# Fitting a minibinder to a uS7 domain

The target was a small ribosomal subunit protein uS7 domain-containing protein from Gammaproteobacteria, and the starting design was a 63-residue minibinder with three helices.

Target sequence: MSRKSRAKTKYVKLNKAMLDSKYASNLIAKLIKYVMKNGKFNQAKSIVYKSIDMFYDDYMKKAATEDEKNLQKTVMVKLLIERIIKMGPDAEVKSKRLGGQSYQVPVSVDADRKVTLVYRVLLKCARKRKGTSMFVNLGRELIDLCAGRGSVIKEFENLRKTVSSNAVFANIKGRSPASGS

Starting binder: SPTEFLVDSLTEWFEHSDEDDAEEQAIDVAQLGMSGFSPEARRRILERLIERMREVRERRRRQ

Modelled complex:
């Protein structure tokens, strides 16, 4: 039984969670915690919700009928979160030591790690934008990511290239170096 | 468009789901999202979603 079989078992729970409002709320709460600086939760919450409003408004301005203008926002938000997480990488590299040498070893990414990676890259790219408020930056990154363009997609491609470049090391069972500073 | 986002996202989710009731779940989410649509629009868009999911099922059967 491979490791991917156990990871797939966890994803079975994720599929049921698409209908569960608590699941979407938990993922949004996790995003808020990643945005948060200096314990300022209410500011981070405002940034996240305003950026999601930007995403929603961008799609709604393309509504061709009155029916489309009535699409439930809560459903669009659930689908937004699901989509951006699925676009993240399925593998990453970790440094491992063997025989006094350090190697970049490909490891698989489980569901919880995938959310972490996606949110880290999303925030990294949003914070690099200059001259506008954080909710505008994050909203633009969400719109770009769902459209399959922008800096977040490029970062995911770079991660995949790094994994591919180190594929020969996939079976190294060395010890991970001590965590940095 | 909002309709394309709904249908594409649910089709993509269905394609990667292995739940026995995944089609029912996708239909339920679509109906919730379209609760403010006219009955004709809901029917048309649901038919489109169901056809997309049938195409995914057909691809799986041939593979």

Every structure and binding outcome here was computed, not measured.

The binder's first helix lay along the target's helices, with Pro2 against Tyr59 and Met60, and Phe5 in a hydrophobic patch that included Phe55, Met76 and Leu79. Its second helix reached the target's Leu19, Val75 and Gln72, and the following loop crossed the stretch from Asp67 to Leu71. Each mutant was built from the best design so far, the incumbent, and compared with it.

## 1. Glycine 33 to leucine

With glycine 33 changed to leucine, predicted recognition of the target was far poorer than in the incumbent. Gly33, in the second helix, had made a backbone-to-backbone hydrogen bond with the target's Gln72. The mutant could not be placed reliably, but so close an approach probably left little room for a side chain.

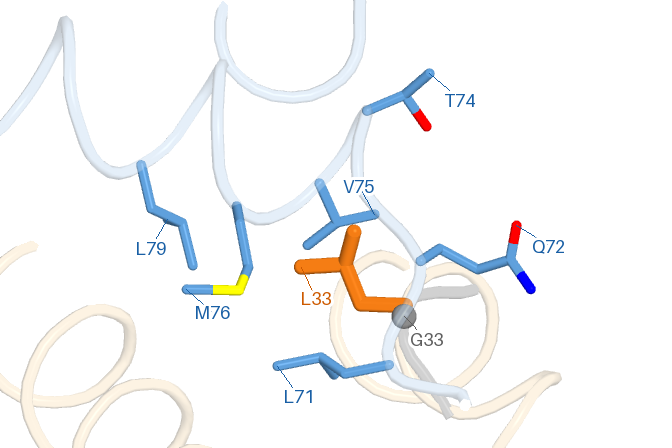
Gly33 to leucine, overlaid on the earlier pose near target Leu71, Gln72 and Val75, with the old residue gray, the new one orange and the target's residues blue. In every panel, a dashed line is a polar contact in that particular model; the text follows the consensus of the predictions, so the two can differ.

## 2. Phenylalanine 37 to tryptophan

Changing phenylalanine 37 to tryptophan was predicted to hold the target more tightly. Both loop residues rested against the target's Asp67, Glu68, Asn70 and Leu71, but tryptophan added a hydrogen bond to the Asp67 backbone. Its indole offers a broad face and an NH donor, which seemed to suit this partly polar surface. The mutant became the incumbent.

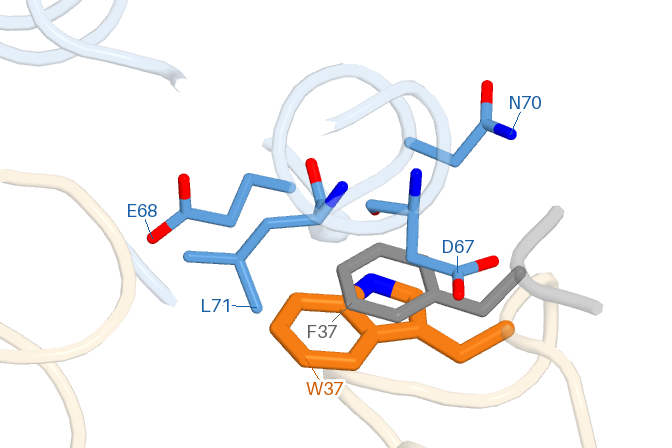
Phe37 to tryptophan, beside target Asp67, Glu68, Asn70 and Leu71.

## 3. Glutamate 12 to isoleucine

Glutamate 12 to isoleucine was favorable for predicted binding. This first-helix position gave up a salt bridge with the target's Arg83 and leaned against that residue instead. Arginine has a hydrocarbon stem, and covering it may have been worth more than an exposed charge pair. Ile12 was carried forward.

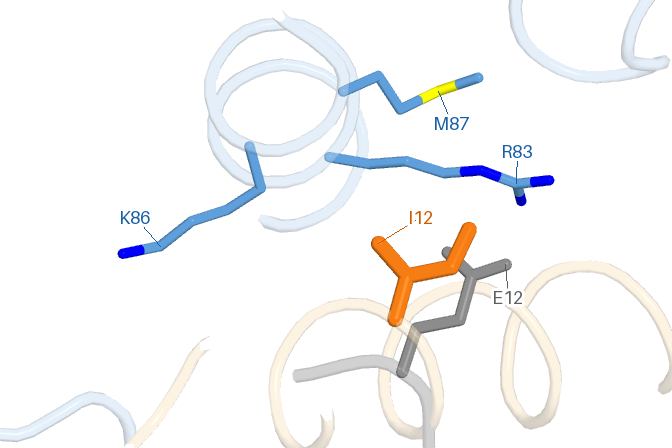
Glu12 to isoleucine, with target Arg83, Lys86 and Met87.

## 4. Aspartate 8 to glutamate

In the aspartate 8 to glutamate mutant, modelled recognition was poorer. Asp8, in the first helix, had only grazed the target's Arg83, whereas the longer glutamate formed a salt bridge. Elsewhere, the binder's Gln25 gained a hydrogen bond but lost its packing on target Lys13, and Val29 left target Leu14 and Asn15. The new charge pair apparently did not offset those losses, and Asp8 stayed.

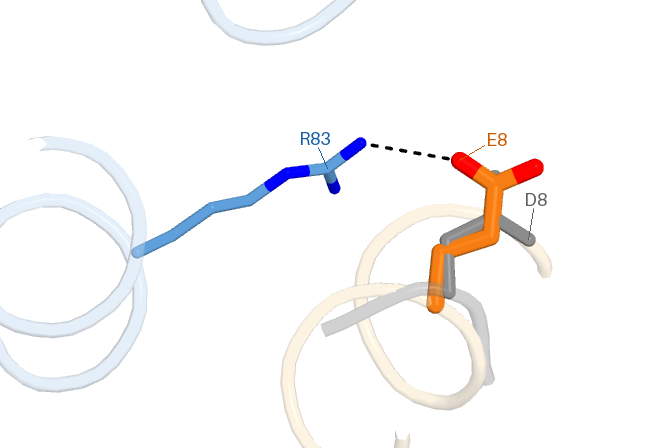
Asp8 to glutamate, next to target Arg83.

## 5. Glutamine 25 to methionine

Swapping glutamine 25 for methionine was expected to loosen the hold on the target. From the second helix, Gln25 had touched the target's Lys13 and Asn15 and hydrogen-bonded to the Leu14 backbone. Methionine, lacking an amide, kept only the Asn15 contact, and the binder's Asp21 and Asp28 lost polar contacts too. That small network likely explained why glutamine fared better.

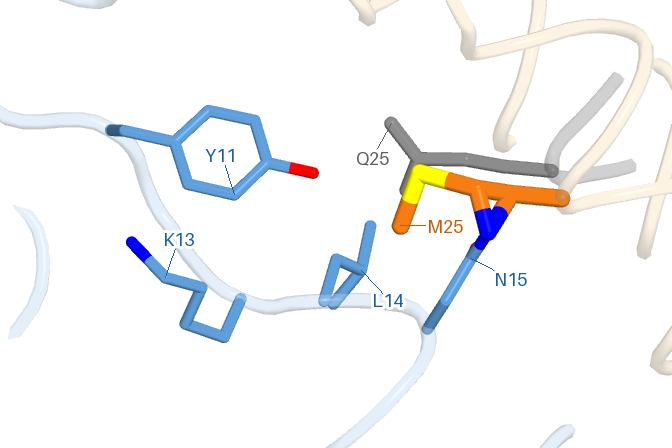
Gln25 to methionine, near target Lys13, Leu14 and Asn15.

## 6. Leucine 32 to asparagine

Leucine 32 to asparagine came out as unfavorable in the prediction. The incumbent's second helix had set Leu32 against the target's Met18 and Leu19, while asparagine merely brushed Gln72 and Val75. The short amide seemed to surrender hydrophobic contact without finding a replacement, so it was dropped.

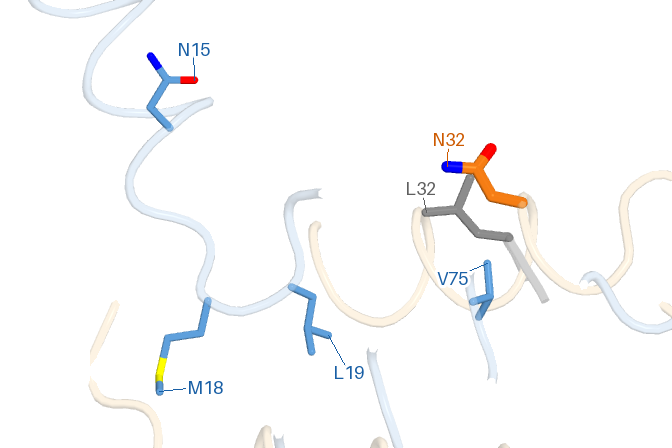
Leu32 to asparagine, with target Met18, Leu19 and Val75.

## 7. Histidine 16 to glycine

With histidine 16 changed to glycine, predicted recognition about equalled the incumbent's. This loop residue had only skimmed the target's Lys86 and Asp90, and glycine still skimmed Lys86. The ring evidently contributed little, and the incumbent stood.

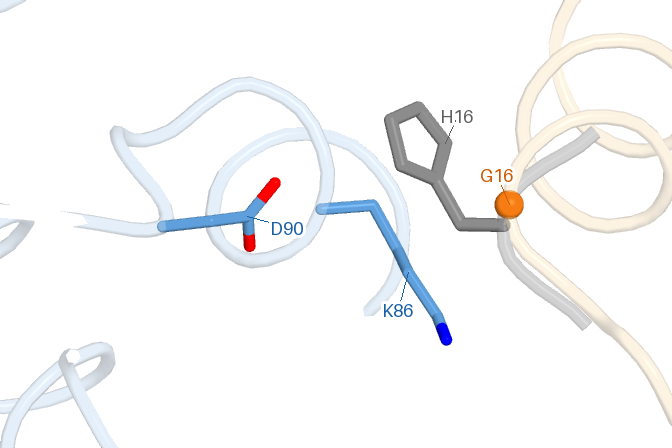
His16 to glycine, near target Lys86 and Asp90.

## 8. Threonine 3 to histidine

Replacing threonine 3 with histidine was predicted to weaken the grip. At the start of the first helix, Thr3 had hydrogen-bonded to the target's Glu68 through both backbone and side chain. Histidine kept the backbone bond and the packing but lost the side-chain bond, while the binder's Pro2 slipped off target Met60. Threonine's compact hydroxyl appeared better placed for the carboxylate, and it was retained.

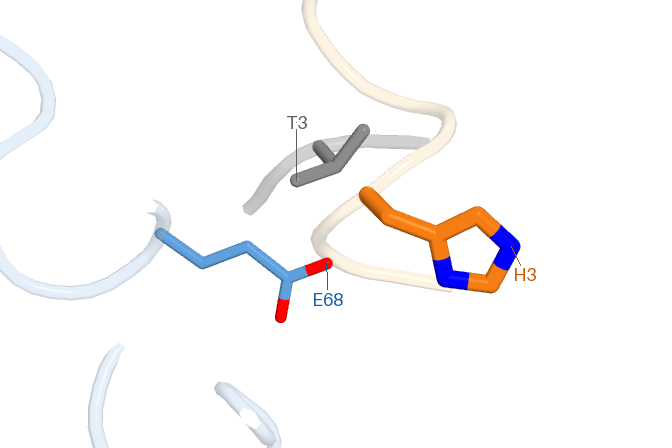
Thr3 to histidine, against target Glu68.

## 9. Tryptophan 13 to isoleucine, serine 17 to valine, glutamate 24 to glutamine, leucine 32 to glutamate

Together, tryptophan 13 to isoleucine, serine 17 to valine, glutamate 24 to glutamine and leucine 32 to glutamate were favorable for computed binding. Trp13 had rested on the target's Leu14 and Lys86, whereas Ile13 nestled among Leu19, Leu79, Glu82 and Arg83. The binder's Glu32 traded target Met18 and Leu19 for packing on Val75 and a salt bridge with Lys78, offering reach and charge that asparagine had lacked.

In the binder's loop, Val17 just grazed target Ala17, and position 24 had no lasting contact before or after. Binder residues Asp21 and Gln25 lost their links to target Lys13 and Leu14. No single mutation could be credited, and all four entered the incumbent.

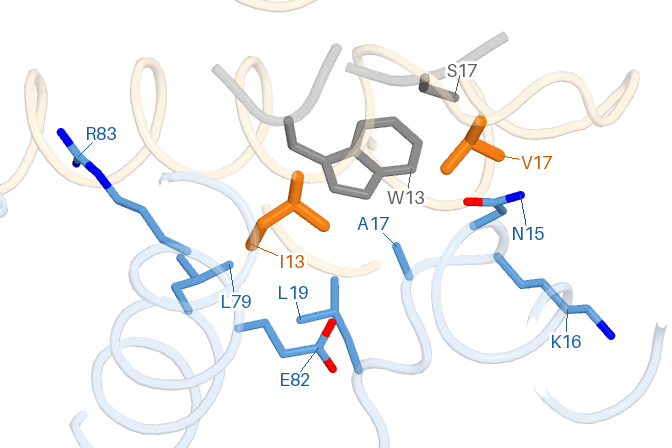
Trp13 to isoleucine and Ser17 to valine, with target Ala17, Leu19, Leu79, Glu82 and Arg83.

## 10. Serine 38 to asparagine

In the serine 38 to asparagine mutant, modelled recognition was essentially unchanged. The loop kept its backbone hydrogen bond to the target's Asp67 but lost the side-chain one. Added contacts from the binder's Ile13 and His16 to target Lys86 may have compensated. Ser38 remained.

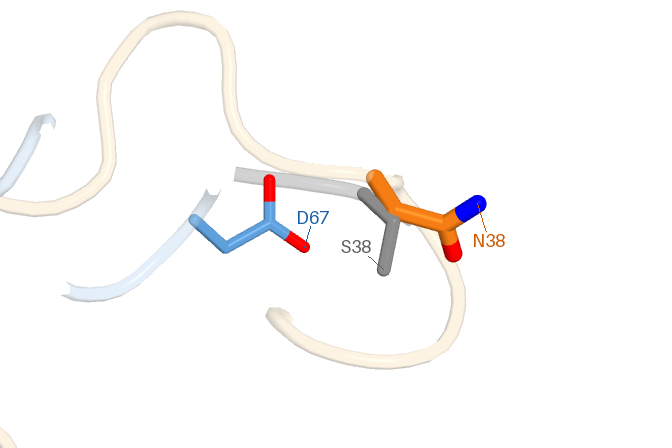
Ser38 to asparagine, beside target Asp67.

## 11. Proline 2 to histidine

With proline 2 changed to histidine, the target was expected to be held more weakly. Histidine kept proline's neighbors on the target, reached Lys62, and added hydrogen bonds to Tyr59 and Glu68. However, the binder shifted, parting its Phe5 from target Phe55 and breaking Ser9's hydrogen bond to target Arg83. The larger ring may have gained local contacts by unseating the first helix. Proline was kept.

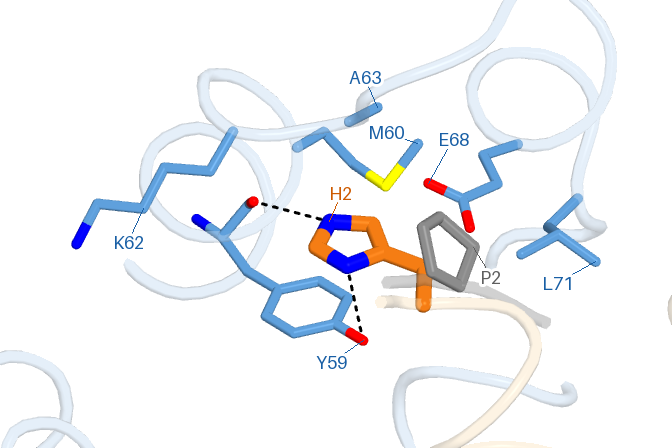
Pro2 to histidine, with the old binder overlaid on the new pose near target Tyr59, Met60, Lys62 and Glu68.

## 12. Tryptophan 37 to serine

Tryptophan 37 to serine was strongly unfavorable for predicted binding. Serine lost the hydrogen bond to the target's Asp67 backbone and made only glancing contact with Asp67, Asn70 and Leu71. Tryptophan had outdone phenylalanine and serine fell far short, suggesting that this site rewarded a large ring. Trp37 stayed.

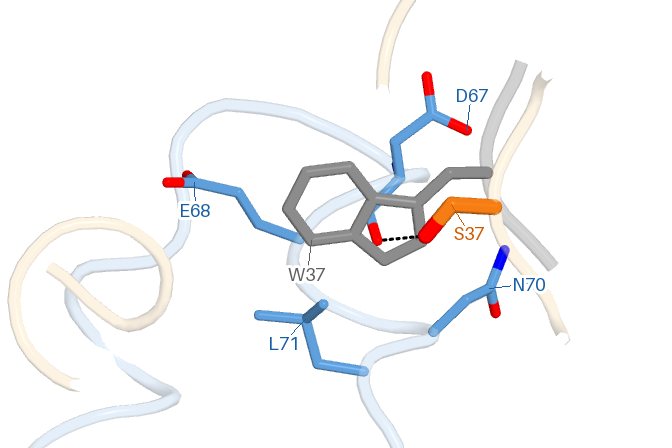
Trp37 to serine, with target Asp67, Glu68, Asn70 and Leu71.

## 13. Phenylalanine 5 to arginine, leucine 6 to methionine, isoleucine 13 to arginine, serine 35 to proline

Combining phenylalanine 5 to arginine, leucine 6 to methionine, isoleucine 13 to arginine and serine 35 to proline made predicted recognition far poorer. No dependable pose emerged. Both arginines brought charge to sites beside the target's Leu79, proline removed the hydroxyl that had bonded to Gln72, and methionine replaced a leucine resting on Leu71. Burying charge was a plausible cost, but the effects could not be separated, and the set was discarded.

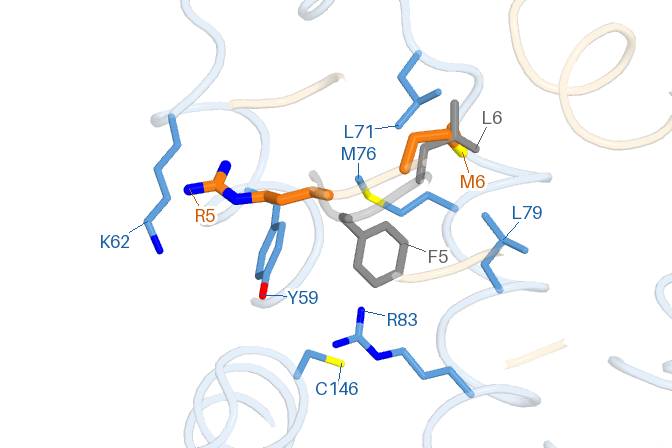
Phe5 to arginine and Leu6 to methionine, overlaid on the earlier pose near target Tyr59, Leu71, Met76 and Leu79.

## 14. Leucine 6 to glycine, isoleucine 13 to tyrosine, glutamine 25 to asparagine, serine 38 to glutamate

With leucine 6 to glycine, isoleucine 13 to tyrosine, glutamine 25 to asparagine and serine 38 to glutamate, the predicted hold was much weaker. The binding mode was uncertain. Glycine removed the side chain touching target Leu71 and can destabilize a helix, tyrosine added bulk near Leu79, and glutamate brought like charge toward Asp67. The binder's Gln25 no longer had a steady contact to lose. No culprit was isolated, and none was kept.

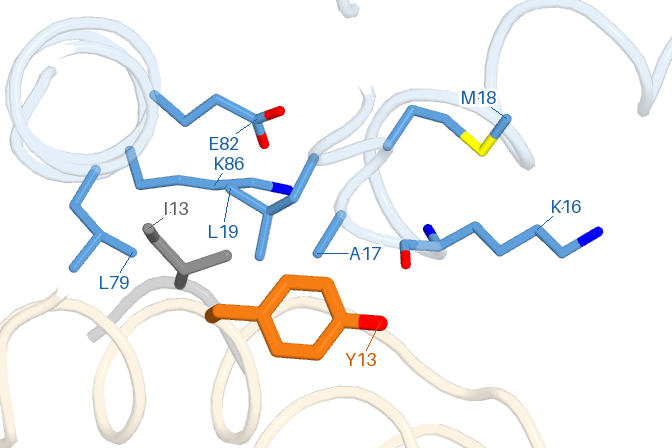
Ile13 to tyrosine, overlaid on the earlier pose near target Leu19, Leu79 and Glu82.

## 15. Isoleucine 13 to histidine, glutamate 19 to leucine, glycine 33 to tryptophan, glycine 36 to alanine

As a group, isoleucine 13 to histidine, glutamate 19 to leucine, glycine 33 to tryptophan and glycine 36 to alanine were very unfavorable in the prediction. The pose moved. His13 hydrogen-bonded to the target's Glu82 but left Leu19, Leu79 and Arg83. Trp33 lost the Gln72 backbone bond and lay against target Leu14, Met18, Val75 and Leu79. Binder positions 19 and 36 made little or no contact either way. Crowding at 33 would fit the earlier leucine result, though it was not isolated here. The incumbent stood.

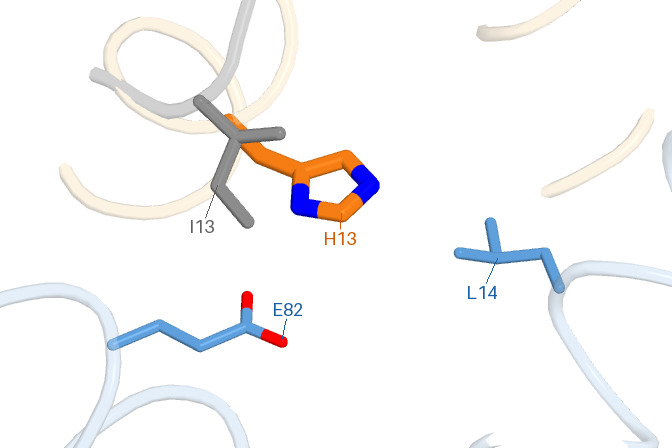
Ile13 to histidine, with the old binder overlaid on the new pose near target Leu14 and Glu82.

## 16. Glycine 36 to tyrosine

In the glycine 36 to tyrosine mutant, predicted recognition roughly matched the incumbent's. Glycine had only brushed the target's Asp67 and Asn70, while tyrosine lay against Asn70 and Gln72. The loop evidently had room for a ring, but the added contact brought no clear gain, and Gly36 stayed.

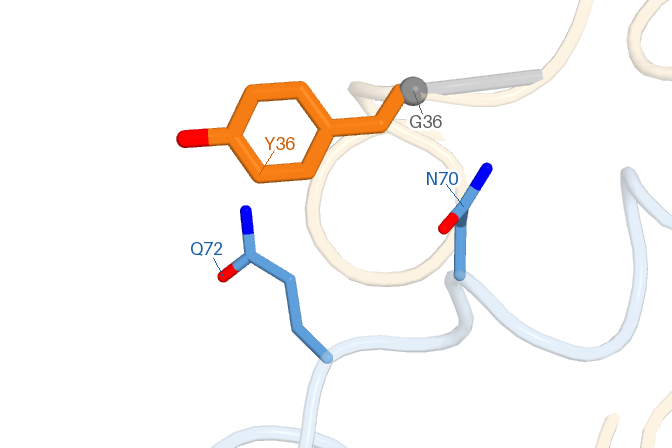
Gly36 to tyrosine, beside target Asn70 and Gln72.

## What the target wants

The best design was mutant 9, carrying Ile12, Ile13, Val17, Gln24, Glu32 and Trp37. Its interface was modelled with confidence, and its predicted binding was far better than the starting design's.

Final binder: SPTEFLVDSLTIIFEHVDEDDAEQQAIDVAQEGMSGWSPEARRRILERLIERMREVRERRRRQ

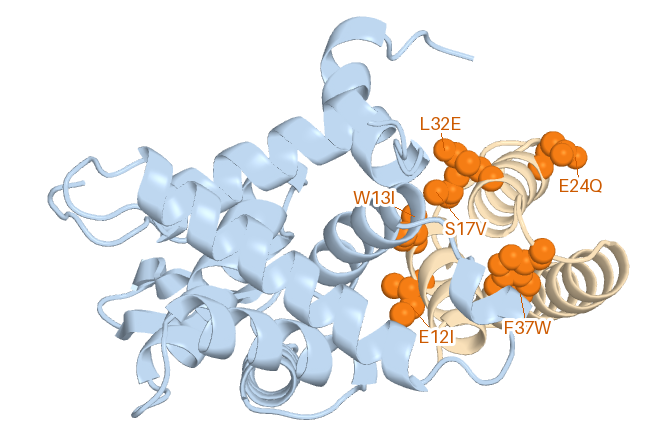
The final complex, with the target pale blue, the binder pale orange and the side chains changed from the start shown as orange spheres.

The predictions favored a largely hydrophobic face on the binder's first helix, with Phe5, Leu10 and Ile13 around the target's Leu79, Leu6 on Leu71, and Ile12 on Arg83 and Met87. Of these, only Ile12 was tested alone. At the helix's start, they preferred compact Pro2 and hydrogen-bonding Thr3 beside target Glu68.

Further along the binder, they favored glycine at 33, close to the target's Gln72 backbone, and a large aromatic with a hydrogen-bond donor at 37, facing Asp67 to Leu71. Position 32 was served by leucine or, within a combined change, by glutamate reaching target Lys78. Positions 16, 36 and 38 tolerated the substitutions tried singly.

The predictions argued against bulk at 33, a small residue at 37, asparagine at 32 and histidine at 2 or 3. Nor did they reward new salt bridges or hydrogen bonds at positions 8 and 2, where these came at the expense of existing packing.